# Reshaping a minibinder against a DUF2225 protein

A tryptophan at the end of a helix marked one edge of the site on the target, the DUF2225 domain-containing protein from Peribacillus simplex. Beside it stretched a mostly helical surface rich in alanine, leucine and aromatic side chains. The starting design was a three-helix minibinder of 66 residues.

Target sequence: MNQSVGPAQNTIKGVISIEGIHSLYDKSMECLLCKQKSTTKKVRSRFVKVAKYDTDFHPIYADSTVNALYYNIFVCPHCGFSYSEDFSRYFPPTTMETIMEKVISQWVPHHFSKERTIKDAINTYKLASYCGALKKEKHIILAGICLRIAWLYRIRWMLPGYFFVFRKLMKNT

Starting binder sequence: DEEEEEFKRMLEEVLFYMAFARAKRNGNDSPEAFEETYREFIERMEELEREGKSPSEIAAIILMEF

A model of the two together, with the target as the first chain:
């Protein structure tokens, strides 16, 4: 925030790496399942400006040095329960027991609290899809997770943005 | 119901991208390799449907297997 007094007051334009370090902040989180506290990285709001939307509403951010899509999923480092802000706080009957049996018992302590690679981001969405299915989350929420995985695969492998159109053409042949 | 059908359409889009991603990862992105991989994913989905899995369970299983 405060600029240090130095040889040139216009050094701000030449210190892009400092803003890159500040694009992420630590947010305190309380796990919806185990209630233990931890932190997760989030992108500061000034870095989430959308430059354009692809035809399937994939947001292309103006600042290509950071991608907010990477940080939508919180992964509890203690129990492994993984979710987005859209998840309900309500756990339908028997779902907590099922999640404890299938996720917590298999969880090897790990955290996604550092800067995420695209591989890390995809893995967090896979975990959230799994946890969401066990929790019986609404289909619209789980569809949003699936769509974001598709967007991340599009980015990771430099795939065409119009696969849906190509898929229909191939299906008809 | 309508919500399940919409979710299934979204799942098919993810499977479409996954087939292309697998082809790129394996170094064989010919149309034939893509179509065969996509068919394998669809067959897996149909197998899980016959086992009584919901669309969301199917998505989670296939995504974890890939």
């Amino acid at each position: 925030m405060n600029q240090s007094v130095g040889p040139a007051q216009n050094t701000i334009k030449g210190v892009i790496s400092i803003e890159g370090i500040h694009s992420l902040y630590d947010k305190s989180m309380e796990c919806l399942l185990c209630k233990q506290k931890s932190t997760t990285k989030k992108v500061r709001s000034r870095f989430v400006k959308v430059a354009k939307y692809d035809t399937d509403f994939h947001p292309i951010y103006a600042d290509s040095t950071v991608n907010a899509l990477y940080y939508n999923i919180f992964v509890c480092p203690h129990c492994g329960f993984s979710y987005s802000e859209d998840f309900s706080r309500y756990f339908p009957p028997t779902t907590m027991e099922t999640i404890m049996e299938k996720v917590i018992s298999q969880w090897v302590p790990h955290h996604f609290s550092k800067e995420r690679t695209i591989k890390d981001a995809i893995n967090t969405y896979k975990l959230a899809s799994y946890c969401g299915a066990l929790k019986k989350e609404k289909h619209i929420i789980l569809a949003g997770i699936c769509l974001r995985i598709a967007w991340l695969y599009r980015i990771r492998w430099m795939l065409p943005g119009y696969f849906f159109v190509f898929r229909k053409l191939m299906k008809n042949t | 119901d309508e919500e399940e059908e919409e979710f299934k359409r979204m799942l098919e889009e993810v499977l479409f991208y996954m087939a292309f991603a697998r082809a790129k990862r394996n170094g064989n992105d010919s149309p034939e390799a893509f179509e065969e991989t996509y068919r394998e994913f669809i067959e897996r989905m149909e197998e899980l449907e016959r086992e009584g899995k919901s669309p969301s369970e199917i998505a989670a299983i296939i995504l974890m297997e890939f």

Nothing was measured; every structure and outcome below was computed. Each variant was made by swapping residues in the template, meaning the best design up to that point, and was compared with that template. All swaps were in the binder.

## 1. Ala21Lys + Tyr38Arg

Next to the template, the Ala21Lys + Tyr38Arg variant was predicted to bind the target worse. Ala21, in helix 1, had nestled against the target's Tyr153 and Trp157, while Tyr38, in helix 2, had no lasting contact. The variant could not be placed reliably on the target. A long, charged lysine may have fitted poorly beside those rings, though the arginine could also have contributed.

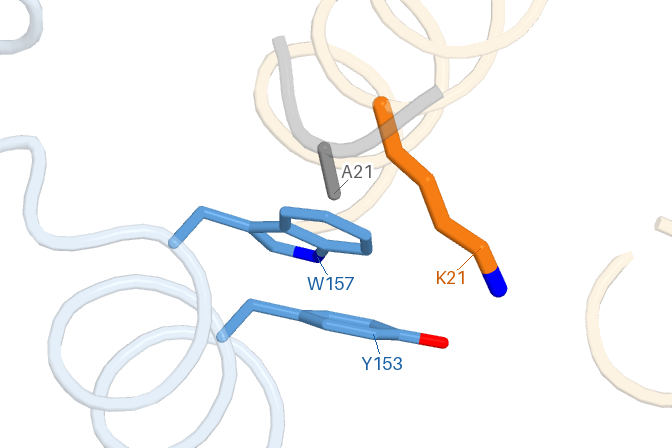
Ala21Lys beside target Tyr153 and Trp157, with the old side chain gray, the new one orange and target residues blue. Throughout, dashed lines are the polar contacts of just the one model drawn; a bond that most other predictions lack is treated as absent in the text.

## 2. Leu63Gln + Phe66Tyr

When Leu63Gln + Phe66Tyr was modeled, the complex was destabilized. Leu63, in helix 3, had rested on target Ile149 and hydrogen-bonded through its backbone to target Lys126. The terminal Phe66 had only grazed target Lys126 and Tyr153. The new arrangement was uncertain, but glutamine's polar amide was plausibly a poor partner for an isoleucine.

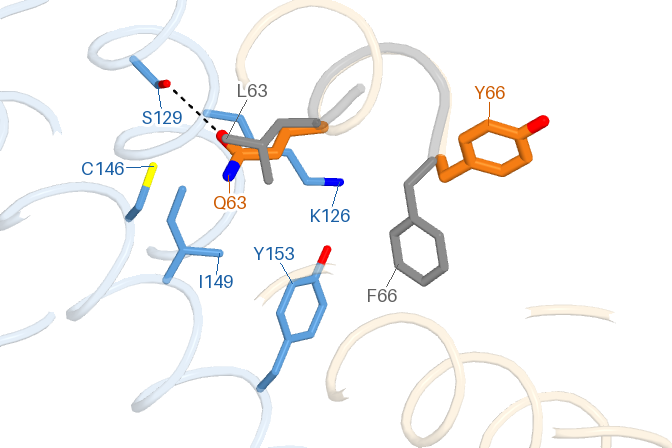
Leu63Gln + Phe66Tyr near target Lys126, Ile149 and Tyr153.

## 3. Ala21Thr + Leu63Asn

The predicted effect of Ala21Thr + Leu63Asn on binding was negative. Both swaps put polar groups where nonpolar ones had met the target, at Tyr153 and Trp157 for position 21 and at Ile149 for position 63. No dependable complex emerged, and either swap could have been responsible.

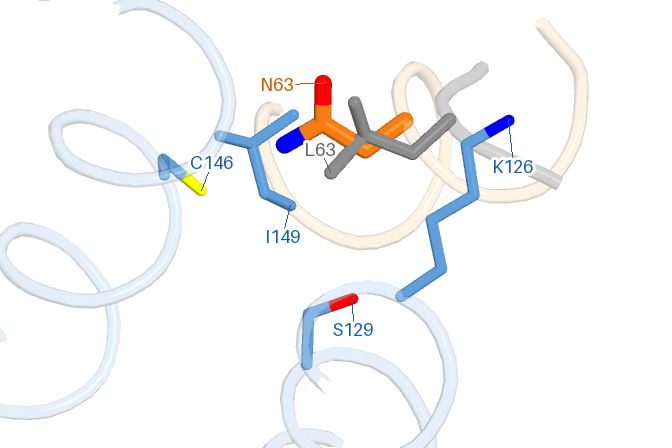
Leu63Asn among target Lys126, Ser129, Cys146 and Ile149.

## 4. Phe20Leu + Ala21Met

In the model, Phe20Leu + Ala21Met left the binder about as sticky toward the target as before. In helix 1, Phe20 had lain against target Leu159 and Phe163, whereas Leu20 met target Trp157. Met21 kept alanine's aromatic partners and reached target Arg156. Among other shifts, binder Glu13 gained a salt bridge to target Arg154 and binder Arg25 left the tryptophan. Gains and losses may have cancelled, and the starting design remained the template.

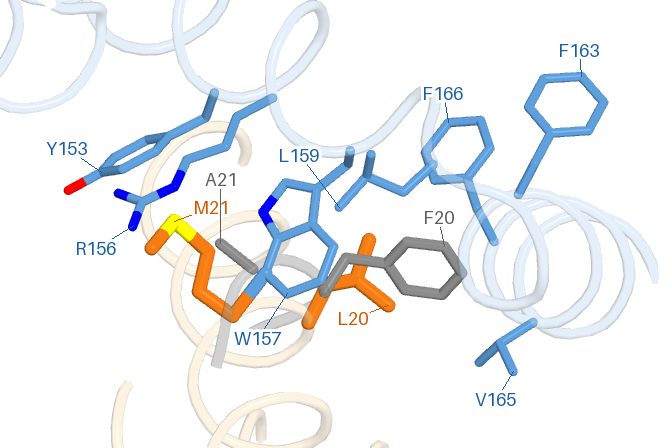
Phe20Leu + Ala21Met near target Tyr153, Arg156, Trp157, Leu159 and Phe163.

## 5. Leu63Asp + Phe66Met

Following Leu63Asp + Phe66Met, the binder was expected to hold the target less tightly. Its position was unresolved. Aspartate brought a charge to the spot beside target Ile149, and burying a carboxylate is generally costly. That seemed a likelier cause than replacing the lightly engaged Phe66, although the swaps were not separated.

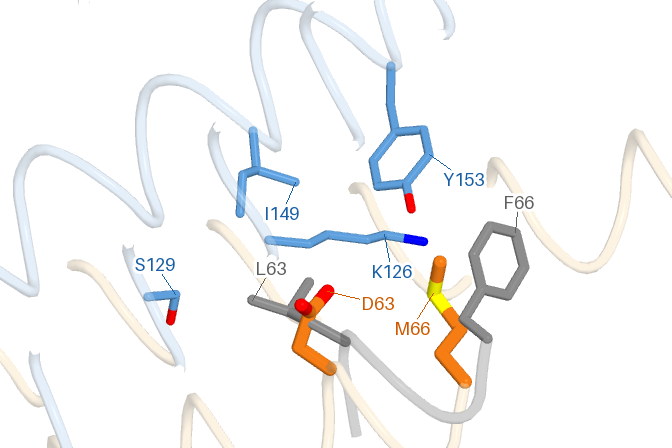
Leu63Asp + Phe66Met with target Lys126, Ser129, Ile149 and Tyr153.

## 6. Glu13Asp + Leu63Lys

For the Glu13Asp + Leu63Lys variant, computed binding was far weaker than the template's. Glu13, in helix 1, had sat near the like-charged target Asp56, and aspartate kept that charge on a shorter arm. Lysine at 63 may have been repelled by target Lys126 while replacing a hydrophobic contact, but no trustworthy structure was available to check this.

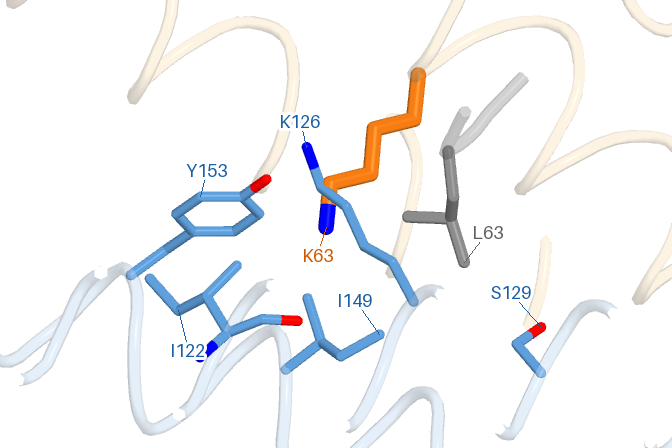
Leu63Lys, with the variant laid onto the earlier design's pose, near target Lys126 and Ile149.

## 7. Glu3Lys + Phe16Leu + Lys24Val

Compared with the template, Glu3Lys + Phe16Leu + Lys24Val was predicted to bind worse. Along helix 1, Glu3 had brushed target His139, Phe16 had covered target Phe163, Phe166 and Arg167, and Lys24 had leaned on target Leu159. Smaller side chains at 16 and 24 may have given up useful surface, though the new contacts could not be determined.

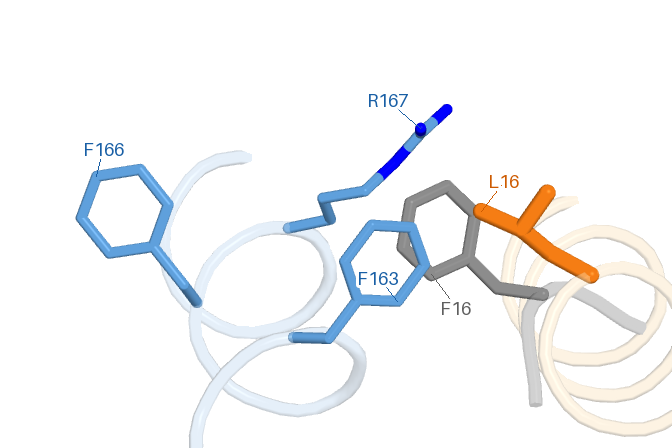
Phe16Leu opposite target Phe163, Phe166 and Arg167.

## 8. Phe7Thr + Phe66Trp

Modeling Phe7Thr + Phe66Trp gave a less stable complex. The ring of Phe7, in helix 1, had sat among target His139, Leu142, Ala143 and Cys146. The variant found no clear placement. Threonine was probably too small to fill that space, although the bulkier terminal tryptophan could not be excluded as a cause.

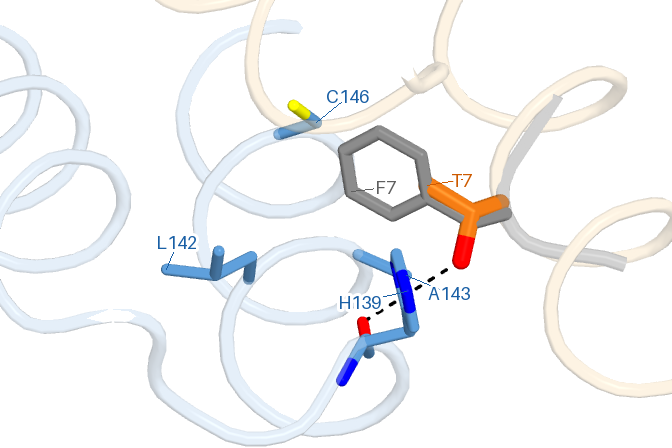
Phe7Thr among target His139, Leu142, Ala143 and Cys146.

## 9. Glu3Ile + Phe16Tyr

The computed effect of Glu3Ile + Phe16Tyr on binding was roughly neutral. Ile3, like the glutamate, only skimmed target His139. Tyr16 retained target Arg167 but lost Phe163 and Phe166, while binder Ser56 picked up target Leu142. Contact appeared to have been redistributed, and neither swap was kept.

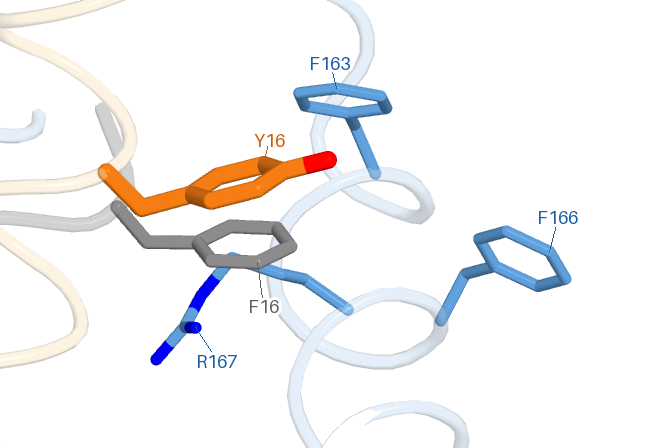
Phe16Tyr beside target Phe163, Phe166 and Arg167.

## 10. Ser56Asn + Phe66Met

Ser56Asn + Phe66Met rendered the modeled binder less sticky toward the target. Ser56, in helix 3, had been just within reach of target Ala133, His139 and Leu142, and Phe66 was similarly peripheral. These faint contacts did not explain the decline, and the variant's geometry was too uncertain to help.

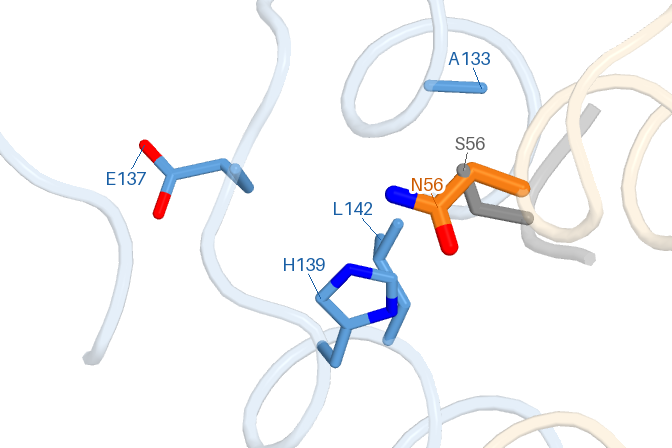
Ser56Asn near target Ala133, Glu137, His139 and Leu142.

## 11. Glu4Leu + Met64Ser

After Glu4Leu + Met64Ser, the binder was predicted to bind less tightly. Glu4, in helix 1, had rested against target His139, and Met64, in helix 3, had spanned target Lys126 and Tyr130. No reliable fit was found. Serine likely could not replace methionine's long nonpolar surface, but the swap at position 4 may also have mattered.

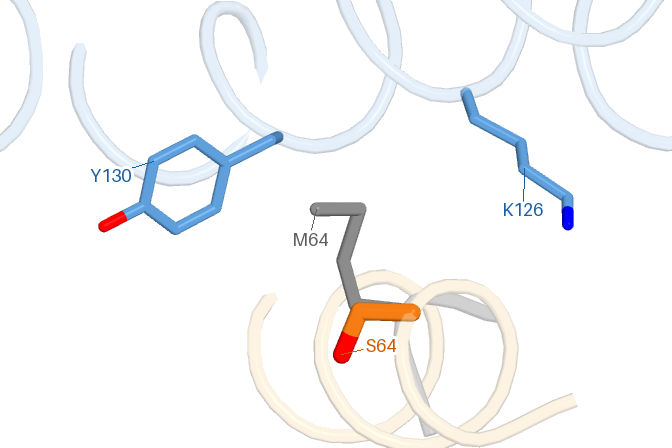
Met64Ser facing target Lys126 and Tyr130.

## 12. Glu3Ala + Tyr38Val

For Glu3Ala + Tyr38Val, predicted binding was far stronger than the template's. Ala3 settled against target Ile140, and Val38 engaged target Phe166 and Leu169, where tyrosine had held no steady partner. Binder Glu13 gained target Ala150 and a salt bridge to Arg154, and target Ile149 passed from binder Leu63 to Val14. Compact nonpolar side chains seemed to suit these hydrophobic patches, though the credit could not be divided. This variant became the template.

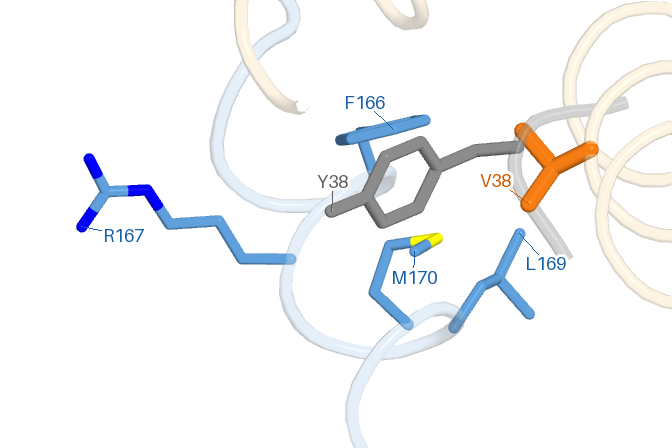
Tyr38Val near target Phe166, Arg167, Leu169 and Met170.

## 13. Glu13Leu + Ala21Met

Next to the new template, Glu13Leu + Ala21Met was predicted to bind far worse. Leucine could not form Glu13's salt bridge to target Arg154, and methionine added bulk beside target Tyr153 and Trp157. Because Met21 had been tolerated in variant 4, the lost bridge or the changed background may have mattered, but without a credible complex the cause stayed open.

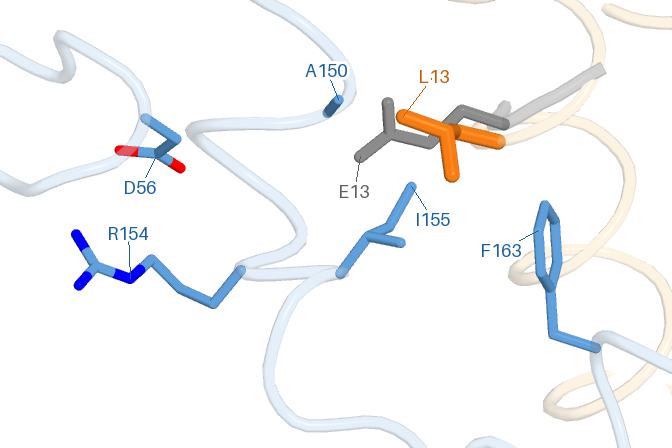
Glu13Leu with target Asp56, Ala150 and Arg154.

## 14. Ala21Met + Arg25Asp

When Ala21Met + Arg25Asp was modeled, the complex was strongly destabilized. Met21 again kept target Tyr153 and Trp157 and added Arg156. Farther along helix 1, Arg25 had lain against the tryptophan, but Asp25 made no lasting contact, and binder Lys24 lost its hydrogen bond to the tryptophan's backbone. Arginine generally suits an aromatic face better than aspartate does, which may explain part of the loss.

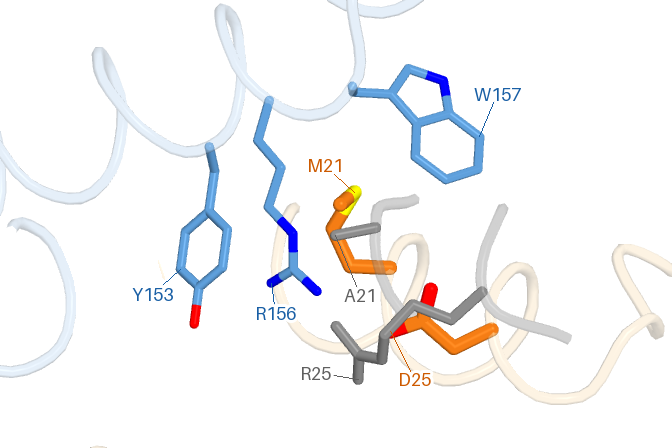
Ala21Met + Arg25Asp around target Tyr153, Arg156 and Trp157.

## 15. Glu6Leu + Met10Asn + Phe16Lys

The predicted effect of Glu6Leu + Met10Asn + Phe16Lys on binding was positive. In helix 1, Leu6 pressed against target Ala143, which glutamate had hardly reached. Met10 had touched target Ala143 and Leu147; Asn10 instead hydrogen-bonded to the Ala143 backbone and met Cys146. Lys16 kept target Phe166 but gave up Tyr162 and Phe163.

Binder Leu11 and Lys24 gained target Cys146 and Leu159, respectively. Binder Glu13 lost its salt bridge and its contact with target Ala150, but also escaped target Asp56. A closer fit around Ala143 may have outweighed the losses. All three swaps entered the template.

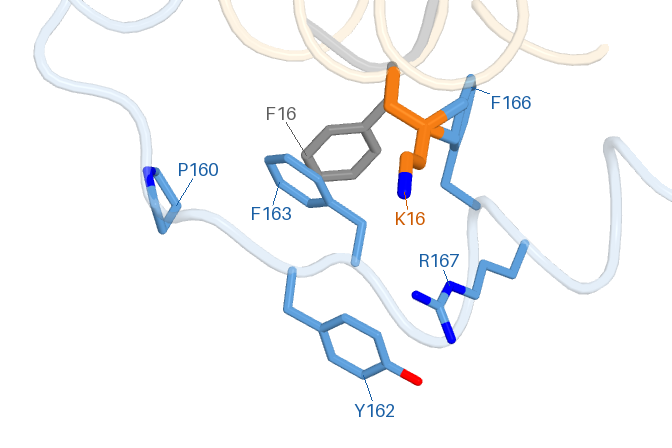
Phe16Lys near target Tyr162, Phe163 and Phe166.

## 16. Glu4Gln + Leu15Ala

In the prediction, Glu4Gln + Leu15Ala made the binder much less sticky. Gln4 preserved the contact with target His139, and position 15, in helix 1, had no steady target partner before or after. Elsewhere, despite some gains, binder Tyr17 and Phe20 lost target Leu159 and binder Asn10 lost target Cys146. The swapped residues' own contacts did not explain the drop; Leu15 may have supported the binder's fold.

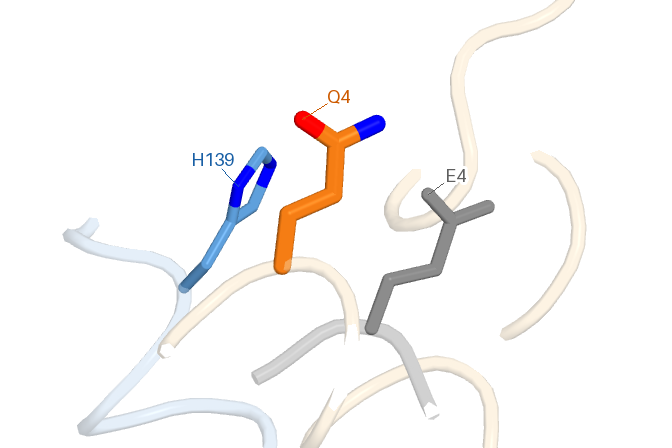
Glu4Gln beside target His139.

## 17. Glu57Asp + Leu63Ile

Following Glu57Asp + Leu63Ile, the binder was expected to bind far less tightly. Glu57, in helix 3, had formed a salt bridge with target Lys102 and lain along Leu134. The shorter Asp57 lost the bridge and only grazed target Ala133 and Leu134. Ile63 touched target Lys126 without the former backbone hydrogen bond, and binder Lys24 let go of target Trp157 and Leu159. Chemical character was conserved, so reach or branching probably mattered.

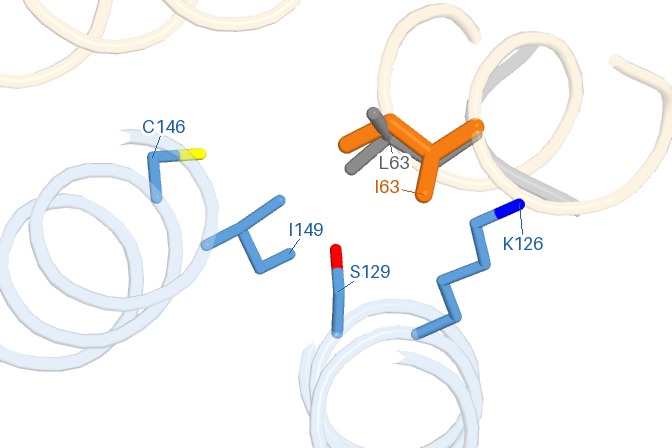
Leu63Ile, with the old binder laid onto the new pose, near target Lys126 and Ile149.

## 18. Glu13Leu + Ser56Gln

For Glu13Leu + Ser56Gln, modeled binding was stronger than the template's. Glu13 had by now only skimmed target Ala150, whereas Leu13 fitted against both Ala150 and Phe166. Gln56 kept serine's contact with target Ala133, extended to Leu142 and His139, and hydrogen-bonded to the histidine. Binder Asn10 also gained target Leu147.

Unlike in variant 13, leucine displaced no salt bridge here, which may account for the different result, although its companion swap differed too. Both swaps were carried forward.

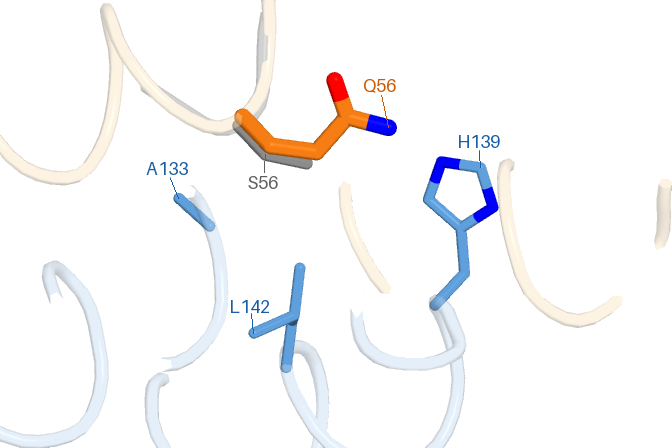
Ser56Gln among target Ala133, His139 and Leu142.

## 19. Phe7Met + Tyr17Phe + Ala60Ile

Against the template, Phe7Met + Tyr17Phe + Ala60Ile was predicted to bind far worse. Phe7 had occupied the patch from target His139 to Cys146. Tyr17, in helix 1, had contacted target Ala150, Arg154, Leu159 and Tyr162, and Ala60, in helix 3, had sat against target Ser129 and Tyr130. The variant could not be positioned with confidence, leaving the lost ring, the lost hydroxyl and crowding at 60 all as possible causes.

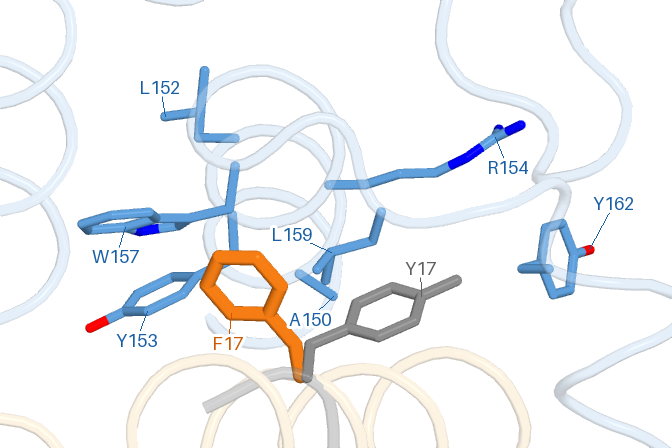
Tyr17Phe, with the variant laid onto the earlier design's pose, near target Ala150, Arg154, Leu159 and Tyr162.

## The final design

Variant 18 was the best overall, with a confidently modeled interface and predicted binding far better than at the start. It carried Glu3Ala + Glu6Leu + Met10Asn + Glu13Leu + Phe16Lys + Tyr38Val + Ser56Gln.

Final binder sequence: DEAEELFKRNLELVLKYMAFARAKRNGNDSPEAFEETVREFIERMEELEREGKSPQEIAAIILMEF

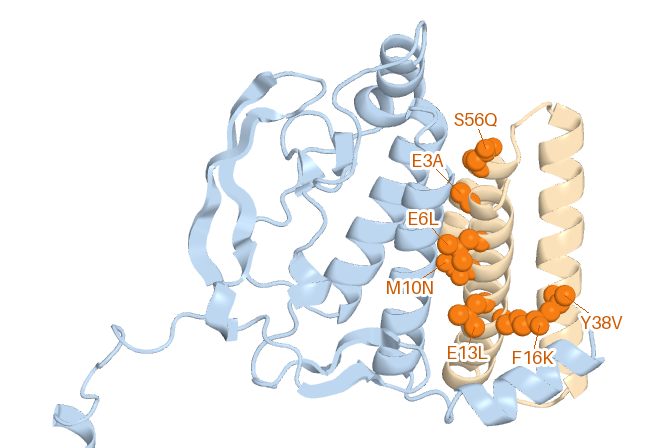
The whole final complex, with the target pale blue, the binder pale orange and side chains that differ from the start as orange spheres.

## What this target wants from a binder

The predictions favored a largely nonpolar face on helix 1. Aromatic Phe7 and Tyr17 made broad contacts, Leu11 and Val14 covered target Cys146, and Ala21, Lys24 and Arg25 gathered around target Trp157. Favored combinations also brought alanine to position 3, leucine to 6 and a backbone-binding asparagine to 10. Leucine at 13 was part of a gain only after glutamate had lost its salt bridge, and position 16 did not require a ring.

On helix 2, the predictions favored valine at 38 together with Ala3, although in the final complex it was binder Phe34 that met target Leu169. On helix 3, they favored polar side chains long enough to reach their partners: glutamine at 56 for target His139 and glutamate at 57 for target Lys102. Nonpolar Ala60, Leu63 and Met64 lined the stretch from target Lys126 to Tyr130.

The predictions disfavored variants that made position 63 polar or charged, removed the ring at 7, put lysine or threonine at 21 or aspartate at 25, or shortened Leu15, Glu57 or Met64. Every variant combined swaps, so each preference at a single position remained an inference.